Scientist: The target is the probable Fe(2+)-trafficking protein from Nitrosomonas eutropha.

Target sequence: MARNVQCIKLGCEAEGLDFPPYPGELGKRIFENVSREAWGQWIKHQTMLVNEMRLSMADIKARKYLATQMEAYFFGEGAEQPVGYVPPEK

Starting minibinder: LEGLSERQKEIIAGAATLFLMNYNTIMNILSGLSGRDKRRLYRFRDRMSRIAERLEAEEKAEQ

The two are predicted to dock like this:
């Protein structure tokens, strides 16, 4: 049975995800507060970032950057910035 | 996870994370599978989740 969440990004109740889409506390927060639709919007945005900045998911610094962007995208809190991380430029 | 190089761990963490991020899409595509096959996928999902959680926790502990 589909579950609903009060989606913080859409501002209304909407169908939630079936499983936390990211590890750790950030994934739990997203699972509890972000709808399936809003998650899809983020995935499109993340794909754009990955392509434009040539990020690799095998690169831990790239994953940390994307996690910071993801947290800001949904929650707008200005996630804690990893010390020393600089996005790749090209 | 034991016996893996740091590079292998980075790759596996990335793959497990990508799987989780796309899980709903994957399961929608596979919605017609038998109950037995779905149970196998649930076990795989759980394994990927544990891997991603463990490696993420190791990365945080090293900060």
């Amino acid at each position: 049975m589909a579950r609903n969440v009060q989606c913080i990004k859409l501002g209304c109740e909407a169908e939630g995800l079936d499983f936390p889409p990211y590890p750790g506390e950030l994934g739990k927060r997203i699972f509890e507060n972000v709808s399936r639709e809003a998650w899809g919007q983020w995935i499109k945005h993340q794909t754009m970032l990955v392509n434009e900045m040539r990020l690799s998911m095998a690169d831990i610094k790239a994953r940390k950057y994307l996690a910071t962007q993801m947290e800001a995208y949904f929650f707008g809190e200005g996630a804690e910035q990893p010390v020393g991380y600089v996005p790749p430029e090209k | 996870l034991e016996g893996l190089s740091e590079r292998q761990k980075e790759i596996i963490a990335g793959a497990a994370t990508l799987f989780l991020m796309n899980y709903n899409t994957i399961m929608n595509i596979l919605s017609g599978l038998s109950g037995r096959d779905k149970r196998r996928l649930y076990r795989f999902r759980d394994r990927m989740s544990r891997i991603a959680e463990r490696l993420e926790a190791e990365e945080k502990a090293e900060q």

Colleague: All structures and binding changes discussed here are computational predictions, not experimental observations.

Scientist: Round one combines Met21Gln in binder helix 1 with Ser49Met in helix 2. What happens?

Colleague: Met21 lies against target Tyr22, Trp39, Gln46 and Met70, and Ser49 against target Phe19. The pair ranks worse, so the starting design remains the parent. Gln21 keeps the backbone hydrogen bonds to target Pro21 and Trp39 and adds one to Gln46, but leaves Tyr22 and Met70. Met49 spreads over the target loop from Phe19 to Pro23. Either lost packing or added bulk could be responsible.

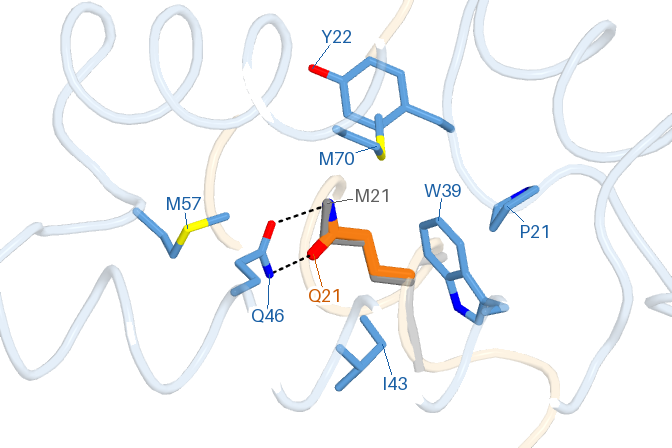
Met21Gln near target Tyr22, Trp39 and Gln46, with the old side chain gray, the new one orange and target residues blue. Dashes in these pictures mark polar contacts in a single prediction; the discussion ignores those that don't recur across predictions.

Scientist: What about Thr17Ile alone, in helix 1?

Colleague: Thr17 touches target Tyr22. The modelled interface improves, making this the parent. Ile17 reaches both Tyr22 and Pro23 on the target, whose rings probably suit a larger, fully nonpolar neighbour.

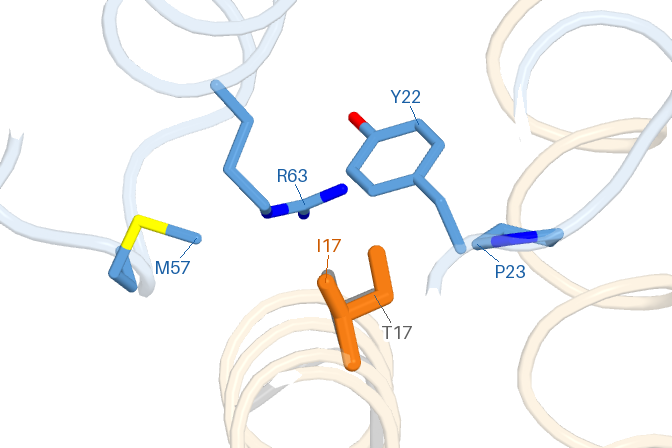
Thr17Ile beside target Tyr22 and Pro23.

Scientist: How does Met21Lys fare with Asn28Arg, further along helix 1?

Colleague: Met21 contacts target Tyr22, Trp39 and Gln46, while Asn28 has no lasting partner. Together the mutations are expected to hurt, and both are dropped. Lys21 hydrogen-bonds to target Gln46 but brings a charge among aromatic rings, which may be costly. Arg28 forms a salt bridge with target Glu15, yet approaches the similarly charged Arg36.

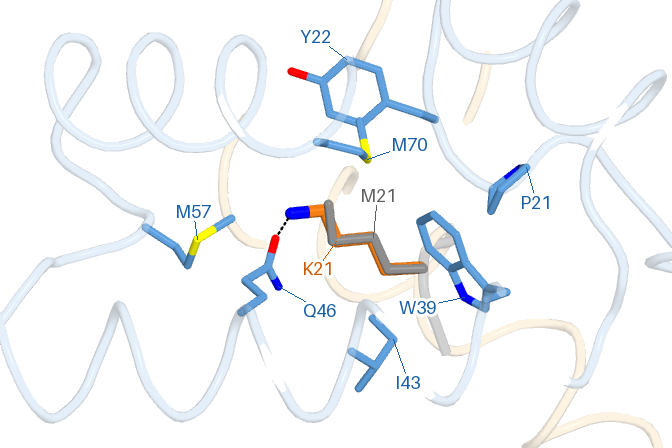
Met21Lys among target Tyr22, Trp39 and Gln46.

Scientist: And Glu10Ile with Tyr23Val, both in helix 1?

Colleague: Glu10 touches target Ile60 and has a backbone hydrogen bond with Arg63; Tyr23 rests on target Phe19. The variant ranks about level, so the parent stays. Ile10 meets target Ala58 and Ile60 without that bond, while Val23 only grazes target Phe19 and Pro20. New packing may offset what is lost.

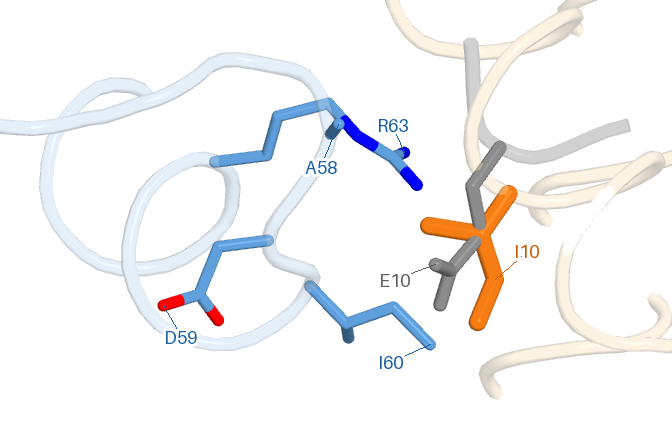
Glu10Ile near target Ala58, Ile60 and Arg63.

Scientist: Suppose those positions take Glu10Asn and Tyr23Phe.

Colleague: Starting from the same contacts with target Ile60, Arg63 and Phe19, this pair is expected to enhance affinity, and both carry forward. Asn10 keeps the backbone bond and adds another hydrogen bond to target Arg63, while Phe23 holds a ring against target Phe19. A compact polar group and a preserved aromatic contact plausibly fit well, though their contributions cannot be separated.

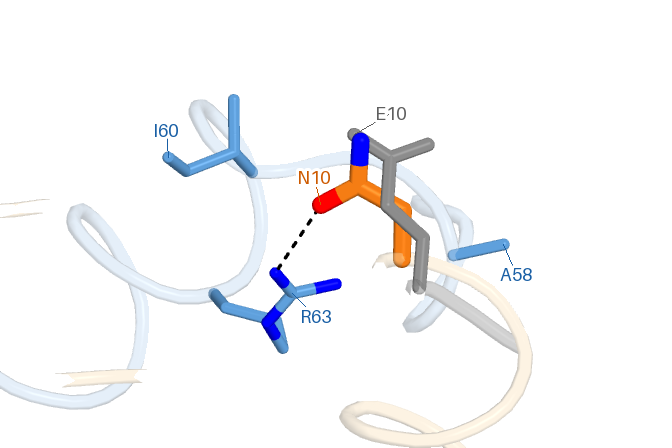
Glu10Asn beside target Ala58, Ile60 and Arg63.

Scientist: Round six brings Asn28Asp and, in helix 2, Glu56Trp. What follows?

Colleague: Asn28 has no regular partner, and Glu56 merely brushes target Tyr22. The design ranks slightly worse and is set aside. Asp28 pairs with target Arg36, and Trp56 covers target Tyr22, Pro23 and Ala67. However, binder Met21 loses its backbone bond to target Pro21, so the additions may shift how the binder sits on the loop.

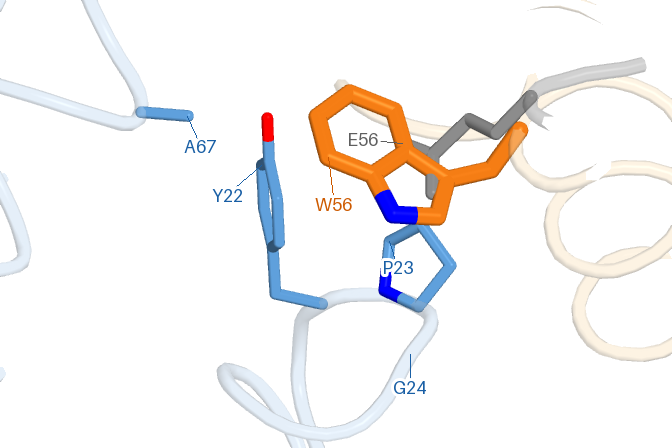
Glu56Trp near target Tyr22, Pro23 and Ala67.

Scientist: What do Ala13Asp and Leu18Phe do in helix 1?

Colleague: Ala13 just reaches target Arg63, and Leu18 leans on target Met57. The modelled interface deteriorates sharply, so neither is kept. Asp13 makes a salt bridge to Arg63, but binder Asn10 loses a hydrogen bond to that arginine, and Phe18 scarcely meets Met57. The aspartate may compete for the arginine, or the rigid ring may fit less well than leucine.

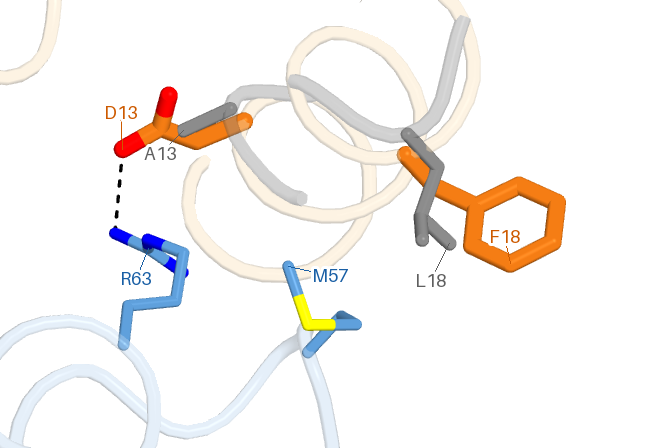
Ala13Asp and Leu18Phe with target Met57 and Arg63.

Scientist: What if Met21Gln is paired with Tyr42Ile in helix 2?

Colleague: Met21 sits against target Tyr22, Trp39 and Gln46, and Tyr42 against target Phe19. This combination is predicted to be helpful and becomes the parent. Gln21 retains the backbone bonds, touches target Tyr22, Trp39 and Ile43, and hydrogen-bonds to Gln46. Ile42 still meets Phe19. An uncharged amide seems compatible with this partly polar pocket, but since it also appears in round one, the accompanying mutation may decide the result.

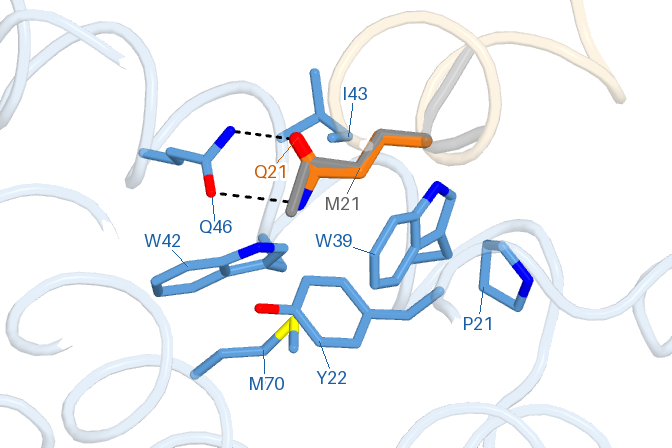
Met21Gln among target Trp39, Ile43 and Gln46.

Scientist: How about Arg45Tyr and Glu59Leu, both in helix 2?

Colleague: Arg45 touches target Phe19 and hydrogen-bonds to the Pro20 backbone. Glu59 touches target Ile60 and forms a salt bridge with Arg63. The variant ranks better, and both mutations join the parent. Tyr45 preserves the hydrogen bond while lying against both Phe19 and Pro20. Leu59 makes little contact, but binder Glu56 takes over the salt bridge. The gain could come from loop packing or the rearranged charge pair.

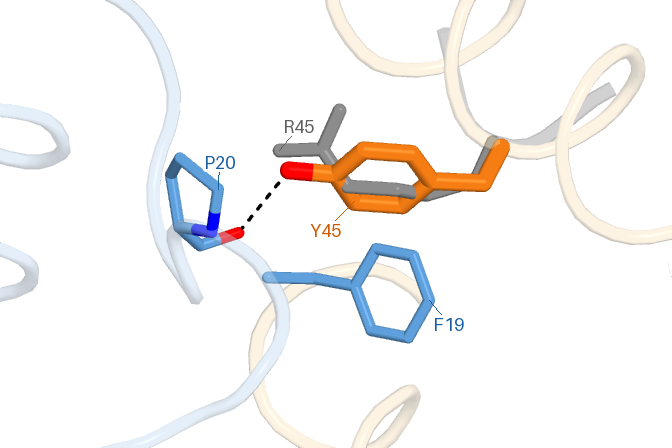
Arg45Tyr beside target Phe19 and Pro20.

Scientist: Round ten combines Gln21Met with Ile42Arg. How does it compare?

Colleague: Gln21 occupies the target's Trp39 pocket, bonded to Gln46, and Ile42 touches target Phe19. The swap is predicted to be harmless but offers no gain, so the parent stands. Met21 keeps the backbone bonds and trades the Gln46 hydrogen bond for packing; Arg42 still reaches Phe19. Both positions appear to allow alternatives that preserve their main contacts.

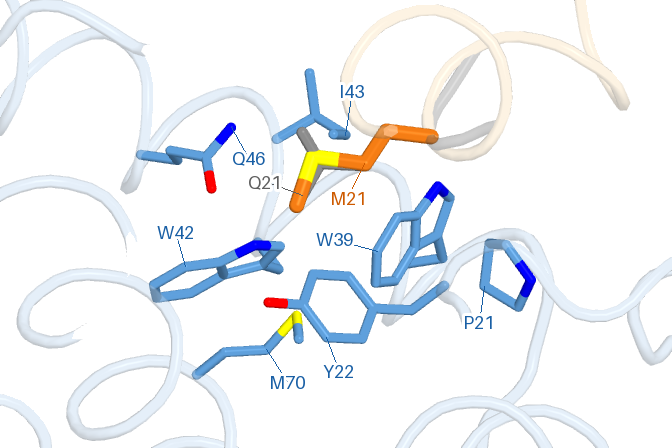
Gln21Met among target Tyr22, Trp39 and Gln46.

Scientist: And Tyr45Ile with Glu56Met?

Colleague: Tyr45 engages target Phe19 and Pro20, while Glu56 pairs with target Arg63. These mutations are expected to reduce affinity greatly and are discarded. Ile45 retains only Phe19, its side chain being unable to hydrogen-bond to the Pro20 backbone. Met56 gives up the salt bridge and only skims target Tyr22 and Pro23. Losing either polar link, or both, probably explains the drop.

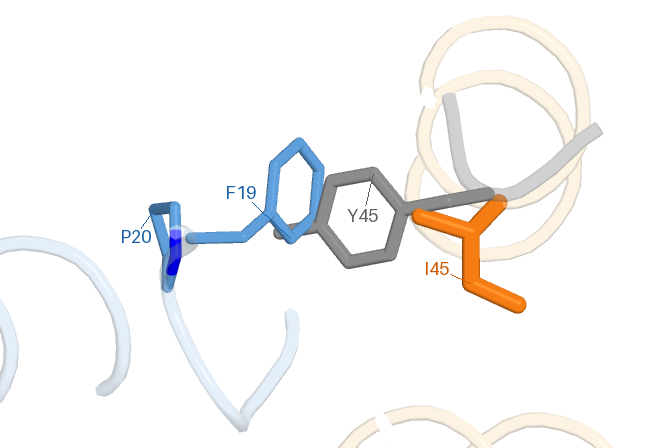
Tyr45Ile beside target Phe19 and Pro20.

Scientist: What comes of Asn10Arg together with Glu56Trp?

Colleague: Asn10 touches target Ala58 and hydrogen-bonds to Arg63, which also pairs with binder Glu56. The design ranks far worse, leaving the parent unchanged. Arg10 hardly reaches the target. Trp56 hydrogen-bonds to target Tyr22 and lies against Ile60, Arg63 and Lys64, but that apparently cannot replace the polar links to Arg63. Binder Ile17 and Leu18 also lose target Met57.

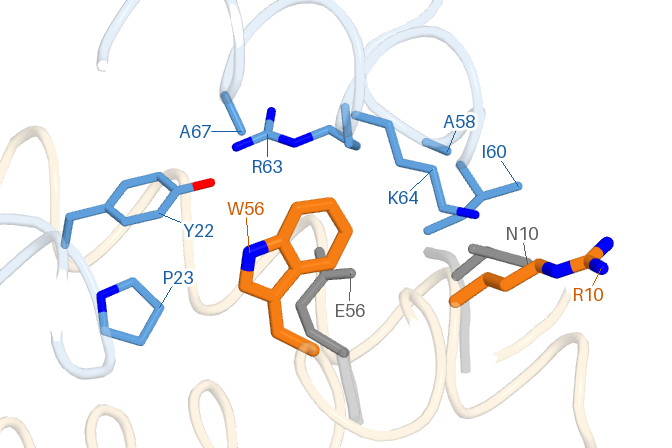
Glu56Trp and Asn10Arg near target Tyr22, Ile60 and Arg63.

Scientist: Back in helix 1, what about Ile17Arg and Leu20Thr?

Colleague: Ile17 contacts target Tyr22, Pro23 and Met57, and Leu20 also touches that proline. The pair is predicted to be very harmful and is not retained. Arg17 hydrogen-bonds to Tyr22 but sits near the target's positive Arg63. Thr20 meets target Pro21, while binder Gln21 loses its backbone bond there. Charge repulsion and reduced hydrophobic cover are both plausible causes.

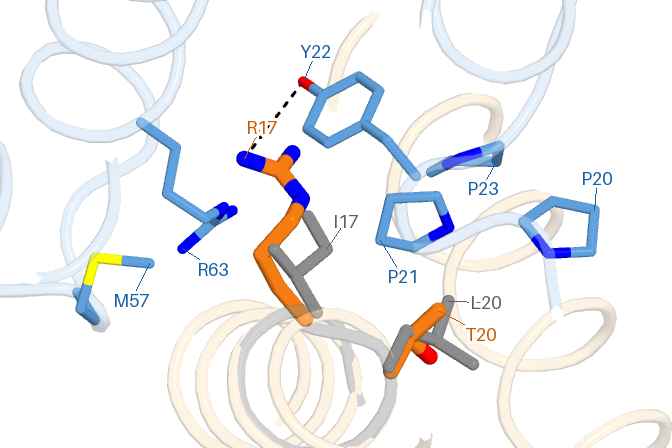
Ile17Arg and Leu20Thr near target Pro21, Tyr22, Pro23 and Arg63.

Scientist: How do Asn28Arg and Tyr45Arg fare together?

Colleague: Asn28 grazes target Arg36, and Tyr45 holds target Phe19 and Pro20. Expected affinity is about unchanged, and the parent stays. Arg45 supplies the same packing and backbone hydrogen bond, suggesting these matter more than the ring itself. Arg28 again sits by target Glu15 and Arg36, where attraction and repulsion may cancel. That hints at Lys21 as the problem in round three.

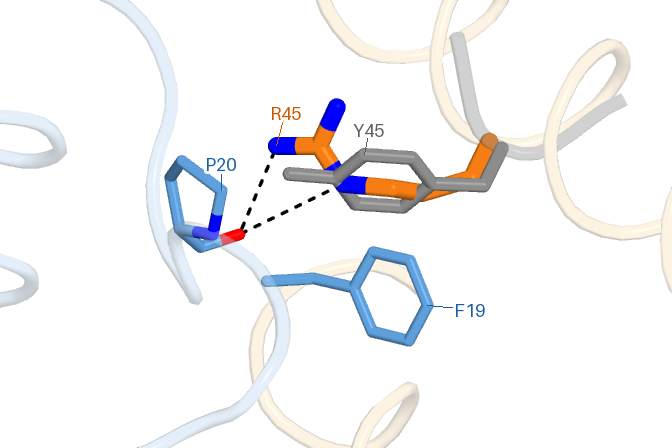
Tyr45Arg beside target Phe19 and Pro20.

Scientist: What about Ile42Arg with Lys60Glu, near the end of helix 2?

Colleague: Ile42 rests on target Phe19, while Lys60 only brushes target Ile60 and Lys64. The modelled interface holds steady, and neither mutation is adopted. Arg42 maintains the Phe19 contact, perhaps through its hydrocarbon stem. Glu60 remains peripheral, probably too distant for the charge reversal to matter.

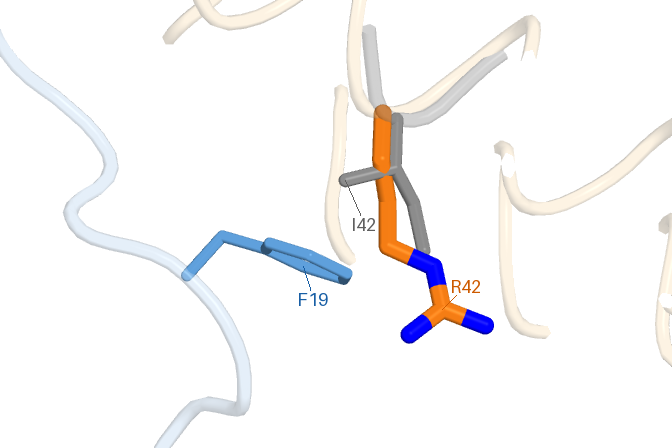
Ile42Arg next to target Phe19.

Scientist: And Asn10Arg by itself?

Colleague: Asn10 lies against target Ala58 and hydrogen-bonds to Arg63. Replacing it is expected to hurt badly, so asparagine stays. Arg10 keeps only the backbone bond, and binder Glu56 loses its packing against Arg63. A long, positive side chain probably fits poorly beside that target arginine. This mutation alone could account for much of round twelve's decline.

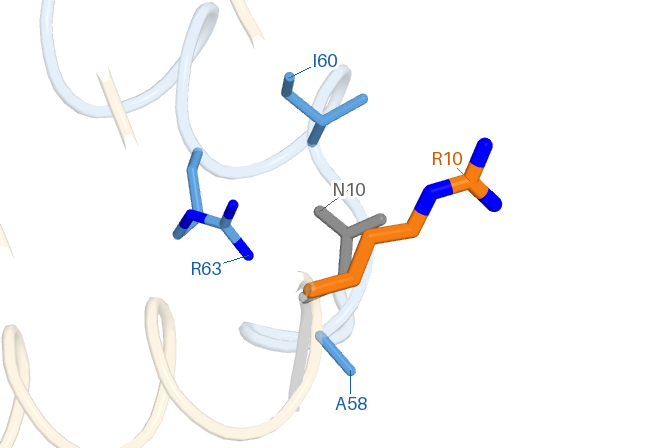
Asn10Arg near target Ala58, Ile60 and Arg63.

Scientist: Which design is best overall?

Colleague: The parent from round nine, carrying Glu10Asn, Thr17Ile, Met21Gln, Tyr23Phe, Tyr42Ile, Arg45Tyr and Glu59Leu. It ranks far better than the start, and its interface is predicted with confidence.

Its sequence: LEGLSERQKNIIAGAAILFLQNFNTIMNILSGLSGRDKRRLIRFYDRMSRIAERLEAELKAEQ

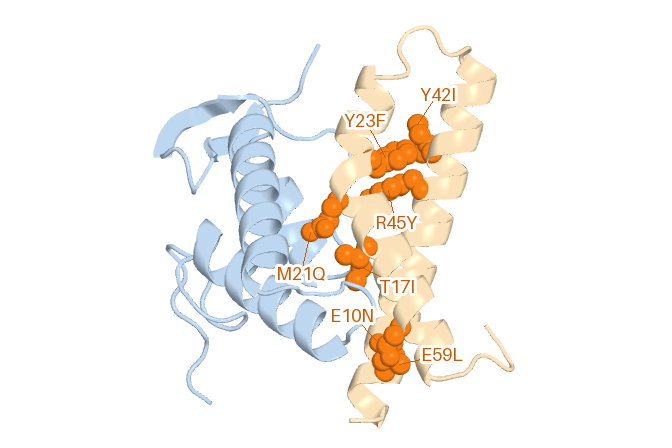
The whole final complex, with the target pale blue, the binder pale orange and side chains that differ from the start as orange spheres.

Scientist: So what does this target want from a binder?

Colleague: The predictions favor hydrophobic cover over the target's Phe19 to Pro23 loop and Met57. On the binder, isoleucine at 17 has the clearest support, accompanied by leucines at 18 and 20 and phenylalanine at 23. Binder position 21 suits uncharged glutamine or methionine, with its backbone bonded to target Pro21 and Trp39. Position 45 suits tyrosine or arginine, which can both touch target Phe19 and hydrogen-bond to the Pro20 backbone. Around target Arg63, the favored binder residues are asparagine at 10 and glutamate at 56. Positions 28, 42 and 60 appear more tolerant.

The predictions argue against arginine at binder position 10. Less certainly, because the mutations come in pairs, they disfavor Arg17 with Thr20, Asp13 with Phe18, Lys21, added bulk at 49, and stripping the polar links from 45 and 56. A new salt bridge or a larger side chain is not expected to help when it displaces the existing hydrogen bonds to the target's loop or Arg63.